# Substitutions in a minibinder against a Symplekin/Pta1 N-terminal domain protein

A helical surface rich in leucine and isoleucine, with polar and charged groups scattered among them, poses a chemical problem: a partner must cover the greasy side chains without stranding the polar ones away from water. The site here was such a surface, on a Symplekin/Pta1 N-terminal domain-containing protein from Pentapetalae.

The target sequence, possibly one domain of the protein: MAGAPSDQALSLLAAANNHGDLAVKMSSLKQAKDILLSIEPSLAAELFPYLVELHSSPETLVRKSLIDAIEEIGLKALEHSSVFMPVLLALLKDVEPSVARQSIVIGTNFFCSVLEELALQIYSIWLNHVL

The starting design, an 89-residue helical minibinder: MSEELFEKILKIARKKAEEALEKNPELFKKFLKKIEGAKTVEEIVKVAKEHLYSLEKKEDIINFYEFIYSFLKEAKEEIEKEKEEEEEE

This is the structural model for those sequences.
Amino acid sequence: MAGAPSDQALSLLAAANNHGDLAVKMSSLKQAKDILLSIEPSLAAELFPYLVELHSSPETLVRKSLIDAIEEIGLKALEHSSVFMPVLLALLKDVEPSVARQSIVIGTNFFCSVLEELALQIYSIWLNHVL
Amino acid sequence: MSEELFEKILKIARKKAEEALEKNPELFKKFLKKIEGAKTVEEIVKVAKEHLYSLEKKEDIINFYEFIYSFLKEAKEEIEKEKEEEEEE
């Protein structure tokens, strides 16, 4: 039986972390990302801890693909930024310079977006008190 | 009430910037001067974004991200407290 999309994404994240073949790891992560972007946001959020676990992958390419996934998923789920920010901080300090550089590029946009979201939240609270 | 929240958030930003200044004086000295005159959270956010985009050295960028994360963590806690107080009415 094909599992529910969220079960499918979980299996793909496990493969991205544990499979012996790098090409399968990369394909699995790409597919898991697509599912996480397409399903109910609250269900996707339950899987974010398994997604970000990949920052510890020994495969440089998997860690780089994770950064791309965080950008796509995280910018659509800024209310869950507390899951992604510490992971991006870890990746900024990655031993591989290409991972750290990618984290700087994507992290700049992500951190700025979270700051903008904070400002909007505070403004929204202010409007509720004025109106 | 929302003015009190603004003041709390501004205080957090200054506190975190002063803590960061101790570790990274050159990185945070100019930034702290710019936010000392800020009257709104939007002004602090704008200054922070401009400062981040001006940084070229990897270590400076990392240290500024650590400041942003530390500020956002504490600021979100204050926002959640404010929301909880409103819901209890």

All structures and binding outcomes here were computed predictions, not measurements. Each trial altered the current lead, the best design up to that point.

Trial 1. A48M and K76Q replaced a helix 3 alanine that grazed target Leu115 and a helix 4 lysine that hydrogen-bonded to target Ser81. The predicted effect on binding was favorable, and both were carried forward. Met48 rested against Leu115, Gln76 bonded to target Gln121, and binder Glu82 reached target Ile125. Methionine plausibly filled space that alanine had left open, though either substitution could have supplied the gain.

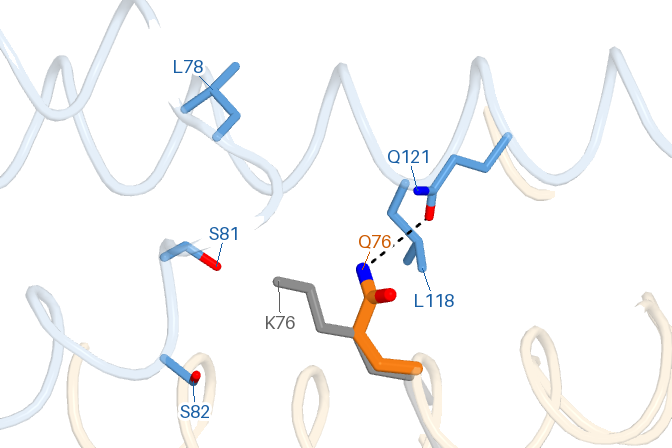
K76Q near target Ser81 and Gln121, with the old side chain gray, the new one orange and target residues blue. Dashes in these pictures mark polar contacts in a single prediction; only those that persist from model to model count as bonds in the text.

Trial 2. Y53S and I62W changed a tyrosine lying against target Thr108 and Cys112 and an isoleucine touching target Leu92 and Lys93. The variant was predicted to bind worse than the current lead. Binder Trp62 added contact with target Leu89, but Ser53 made no lasting contact, and binder Glu66 lost its salt bridge to Lys93. Those losses may have outweighed the larger ring's contribution.

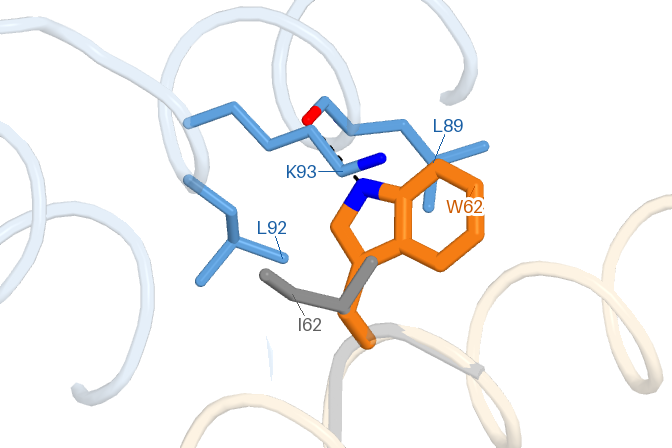
I62W beside target Leu89, Leu92 and Lys93.

Trial 3. E42R and Y69F altered a glutamate that brushed target Ala119 and Tyr123 and a tyrosine covering target Met85, Pro86 and Leu89. With both applied, modelled binding was reduced. Binder Arg42 formed a salt bridge with target Glu116 and Phe69 kept the ring's contacts, while binder Ser2 lost a hydrogen bond to target Trp126. An added ion pair was apparently not enough.

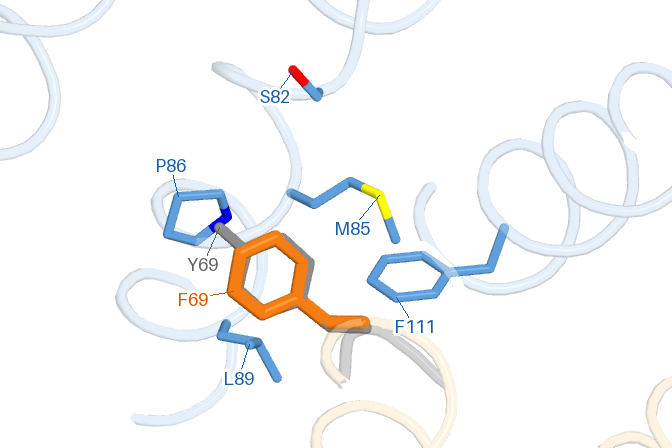
Y69F against target Met85, Pro86 and Leu89.

Trial 4. V45Y replaced a valine on target Leu115, and Y65N replaced a tyrosine nestled among target Leu89, Leu92, Gly107, Thr108 and Phe111, with hydrogen bonds to Ile104 and Thr108. In the model, the pair left the binder far less sticky. Tyr45 touched target Leu115 and Glu116, Asn65 kept only Leu92 and Phe111, and binder Lys49 lost its salt bridge to Glu116. Crowding at position 45 and a polar amide among hydrophobic neighbors were both plausible causes.

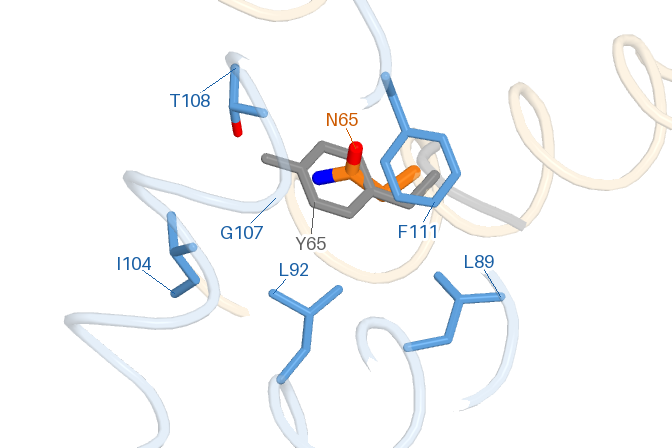
Y65N among target Leu92, Ile104, Thr108 and Phe111.

Trial 5. V45Y and E82H changed the same valine and a glutamate leaning on target Ile125. The computed verdict was strongly unfavorable. Binder Tyr45 again met target Leu115 and Glu116, while His82 only skimmed target Ile125 and His129. Two large setbacks sharing V45Y suggested that the ring was too bulky there, although it was never tested alone.

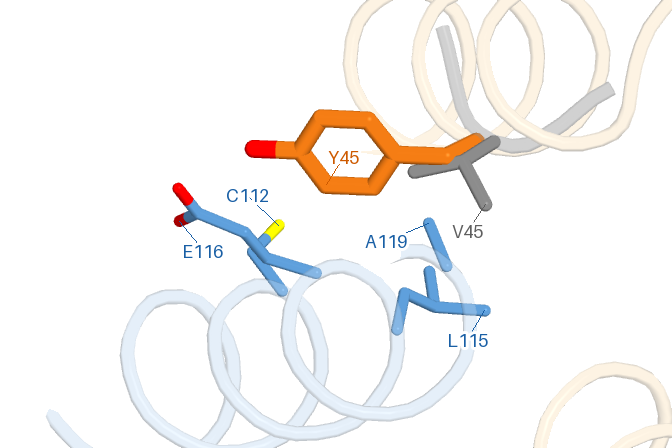
V45Y near target Cys112, Leu115, Glu116 and Ala119.

Trial 6. K49Y and Y65E replaced the lysine that touched target Cys112 and paired with Glu116, and the tyrosine beside target Leu92 and Phe111. This variant was expected to bind far worse. Binder Tyr49 kept Cys112 but lost the salt bridge, and Glu65 touched Phe111 and bonded to the backbone of target Thr108. Breaking an ion pair and putting a charge in greasy surroundings could each have been costly.

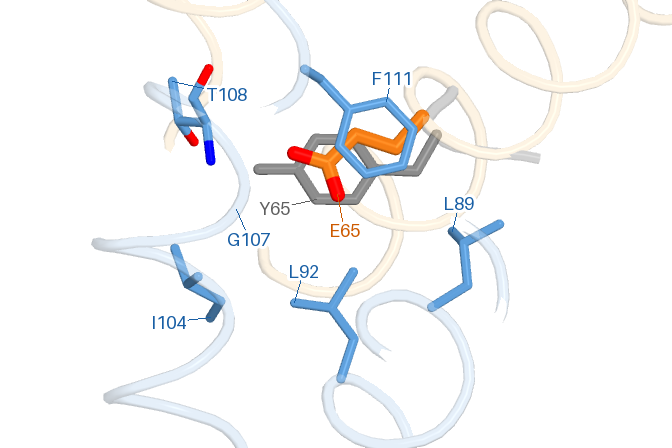
Y65E among target Leu92, Thr108 and Phe111.

Trial 7. E50K changed a glutamate with no persistent target contact, and Q76K changed the glutamine bonded to target Gln121 back to lysine. With these applied, predicted binding fell. Binder Lys50 stayed off the interface, and Lys76 merely brushed target Ser82 and Leu118. This hinted that glutamine was useful at 76, though the charge reversal at 50 could also have mattered.

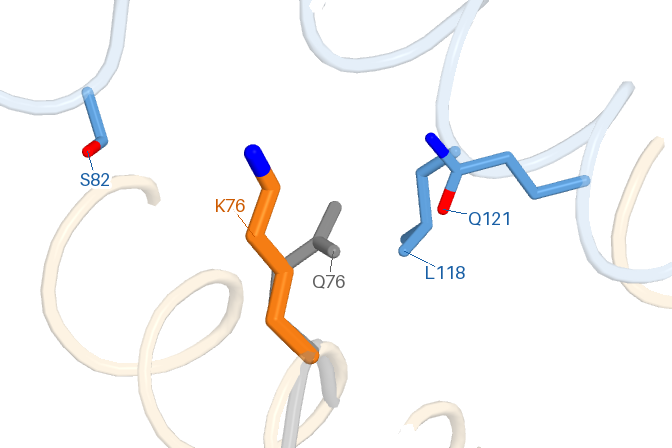
Q76K near target Ser82, Leu118 and Gln121.

Trial 8. M48E alone replaced the methionine resting on target Leu115. It made the modelled binder far less sticky. Glu48 still reached Leu115, so the likely problem was chemical: a carboxylate pressed against leucine gives up water and gets no polar partner in return.

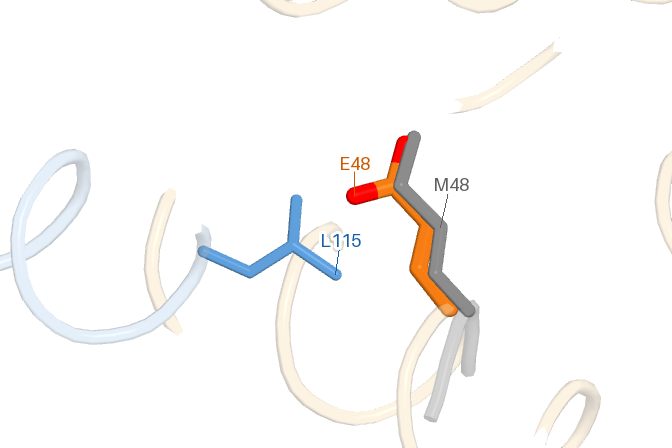
M48E beside target Leu115.

Trial 9. I9V shortened a helix 1 isoleucine touching target Ile122. The predicted effect was neutral, and the current lead stayed. Valine preserved the contact, suggesting that the extra carbon contributed little.

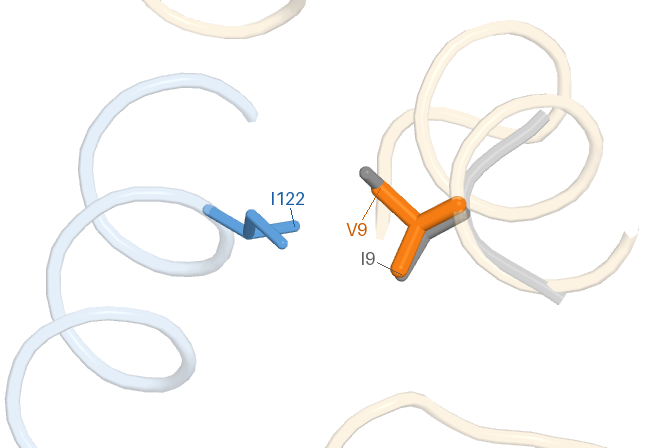
I9V beside target Ile122.

Trial 10. Y69L and A75L replaced the tyrosine over target Met85, Pro86 and Leu89 and an alanine against target Leu118. The variant was predicted to bind far worse. Binder Leu69 lost Leu89, while Leu75 added target Ile122. Elsewhere, binder Leu5, Tyr65 and Ile68 each lost an interaction, as though the missing ring, the added bulk or both had shifted how the helices sat.

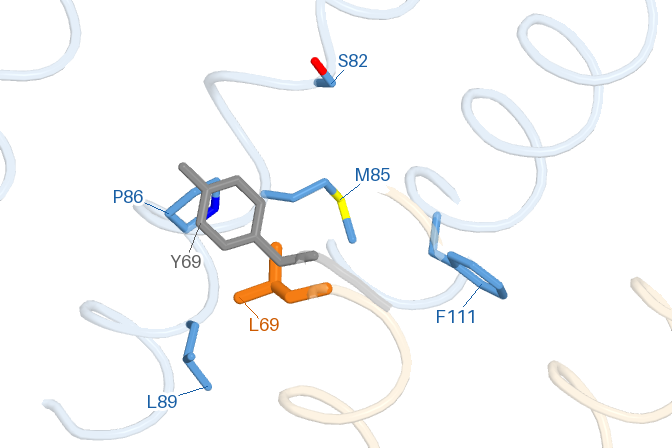
Y69L against target Met85, Pro86 and Leu89.

Trial 11. L5Y and K49Q changed a leucine touching target Ile122 and Ile125 and the lysine paired with target Glu116. With both in place, computed binding was reduced. Binder Tyr5 added target Trp126, to which binder Ser2 lost its hydrogen bond. Gln49 bonded to the backbone of target Cys112 but could not form the salt bridge, a possible cause of the decline.

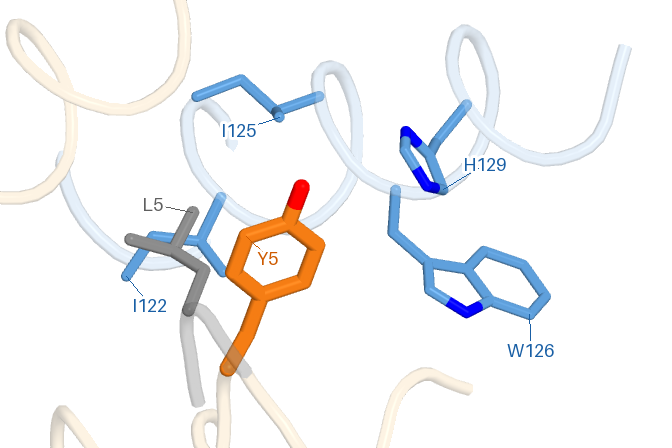
L5Y near target Ile122, Ile125 and Trp126.

Trial 12. Y69F, now alone, removed the hydroxyl from the ring covering target Met85, Pro86 and Leu89. The binder came out less sticky in the prediction. Phenylalanine touched the same residues, so the contacts did not explain the preference for tyrosine. This substitution may also have accounted for the outcome of trial 3.

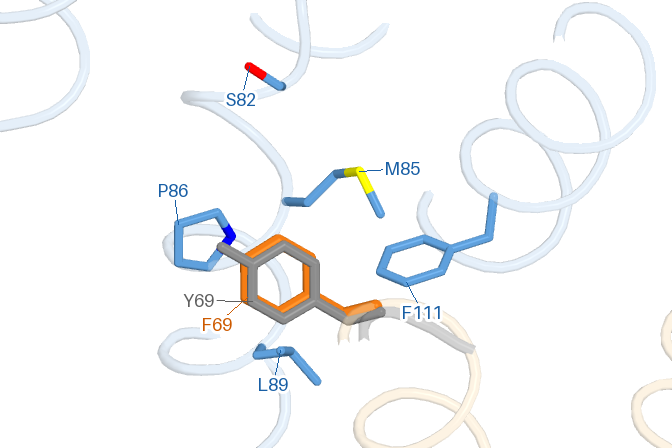
Y69F with target Met85, Pro86, Leu89 and Phe111.

Trial 13. V41N replaced a helix 3 valine lying against target Ala119 and Ile122. The computed effect on binding was unfavorable. Asn41 retained only Ile122, and its amide probably suited that nonpolar patch less well than valine's methyl groups.

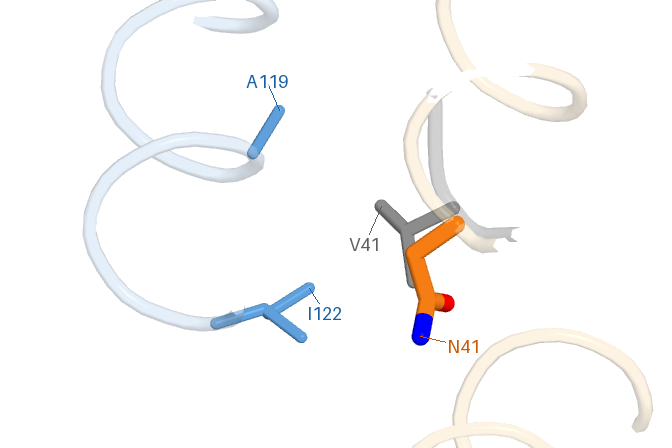
V41N beside target Ala119 and Ile122.

Trial 14. A38V and Y53R changed a loop alanine with no lasting target contact and the tyrosine on target Thr108 and Cys112. The variant was predicted to bind better and became the current lead. Binder Val38 stayed off the interface, and Arg53 kept only Thr108. The contacts offered no clear explanation, and neither substitution could be credited alone.

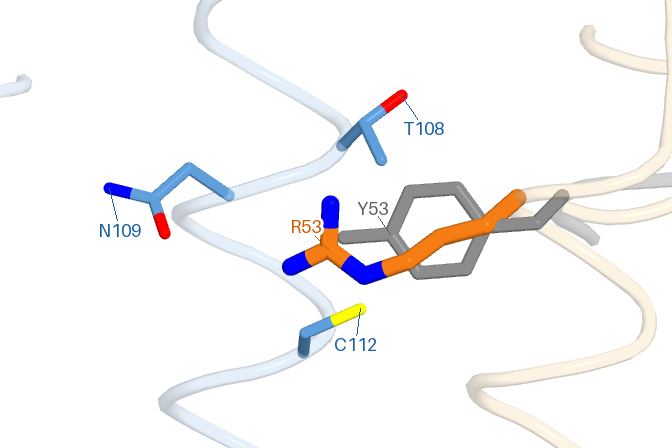
Y53R near target Thr108, Asn109 and Cys112.

Trial 15. L72R replaced a helix 4 leucine touching target Met85, Val114, Leu115 and Leu118. Predicted binding was roughly maintained, and the substitution was not kept. Arg72 held only Val114, but binder Phe6 gained target Ile122 and Trp126, and binder Tyr65 bonded to the backbone of target Gly107, perhaps compensating.

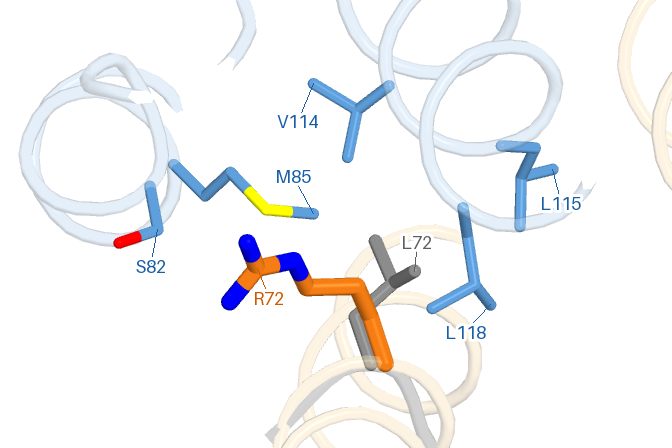
L72R among target Met85, Val114, Leu115 and Leu118.

Trial 16. Y65I replaced the tyrosine that lay among target Leu89, Leu92 and Phe111 and hydrogen-bonded to Ile104 and Thr108. It made the modelled binder stickier and was carried forward. Ile65 touched just Leu92 and Phe111, while binder Arg53 bonded to target Asn109 and binder Phe6 met target Ile122 and Trp126. The tyrosine's hydrogen bonds thus appeared dispensable, and a compact hydrophobe may have let the binder settle better. Asparagine and glutamate, tried only in pairs, lacked that nonpolar character.

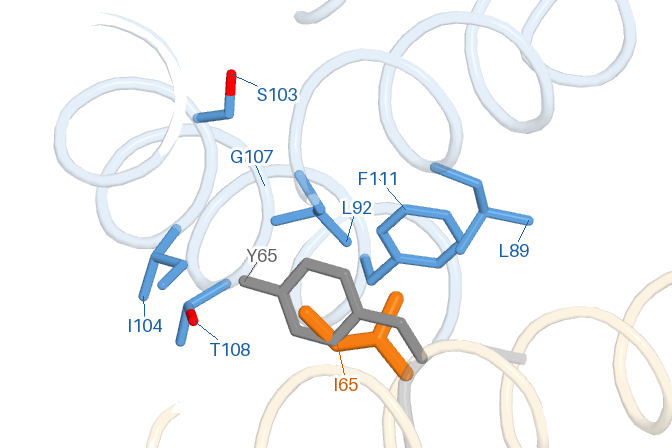
Y65I among target Leu92, Ile104, Thr108 and Phe111.

The best design came from trial 16 and carried A38V, A48M, Y53R, Y65I and K76Q. It was predicted to bind far better than the start, with a confidently modelled interface.

Its sequence: MSEELFEKILKIARKKAEEALEKNPELFKKFLKKIEGVKTVEEIVKVMKEHLRSLEKKEDIINFIEFIYSFLKEAQEEIEKEKEEEEEE

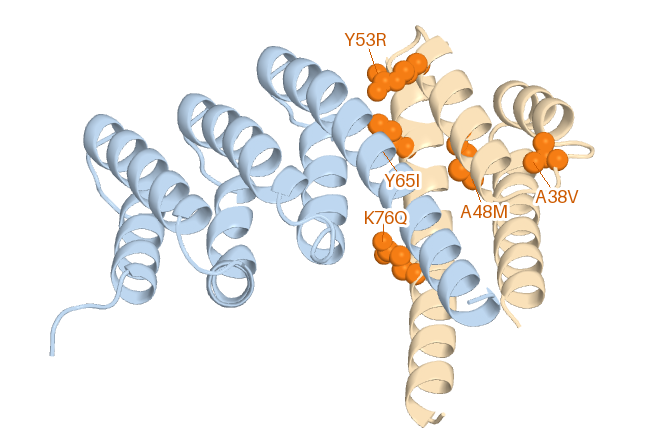
The final complex, with the target pale blue, the binder pale orange and side chains that differ from the start as orange spheres.

The predictions favored a broad hydrophobic face centered on binder helices 3 and 4. Binder Ile65 sat against target Leu92 and Phe111, and binder Tyr69, preferred over phenylalanine, covered target Met85, Pro86 and Leu89. Binder Val45, Met48, Ile68, Phe71 and Leu72 surrounded target Leu115, although position 72 tolerated arginine. Binder Phe6, Ile9, Val41 and Ile79 met target Ile122, with valine serving about as well at 9.

Around that face, the favored design paired binder Lys49 with target Glu116, binder Glu66 with target Lys93, and binder Arg53 with target Asn109. It also kept glutamine at 76, though its bond to target Gln121 was absent from the final model. The predictions argued against a negative charge at binder position 48 and a polar amide at 41. Less certainly, because the substitutions came in pairs, they disfavored bulk at 45, short polar or acidic side chains at 65, and loss of the positive charge at 49.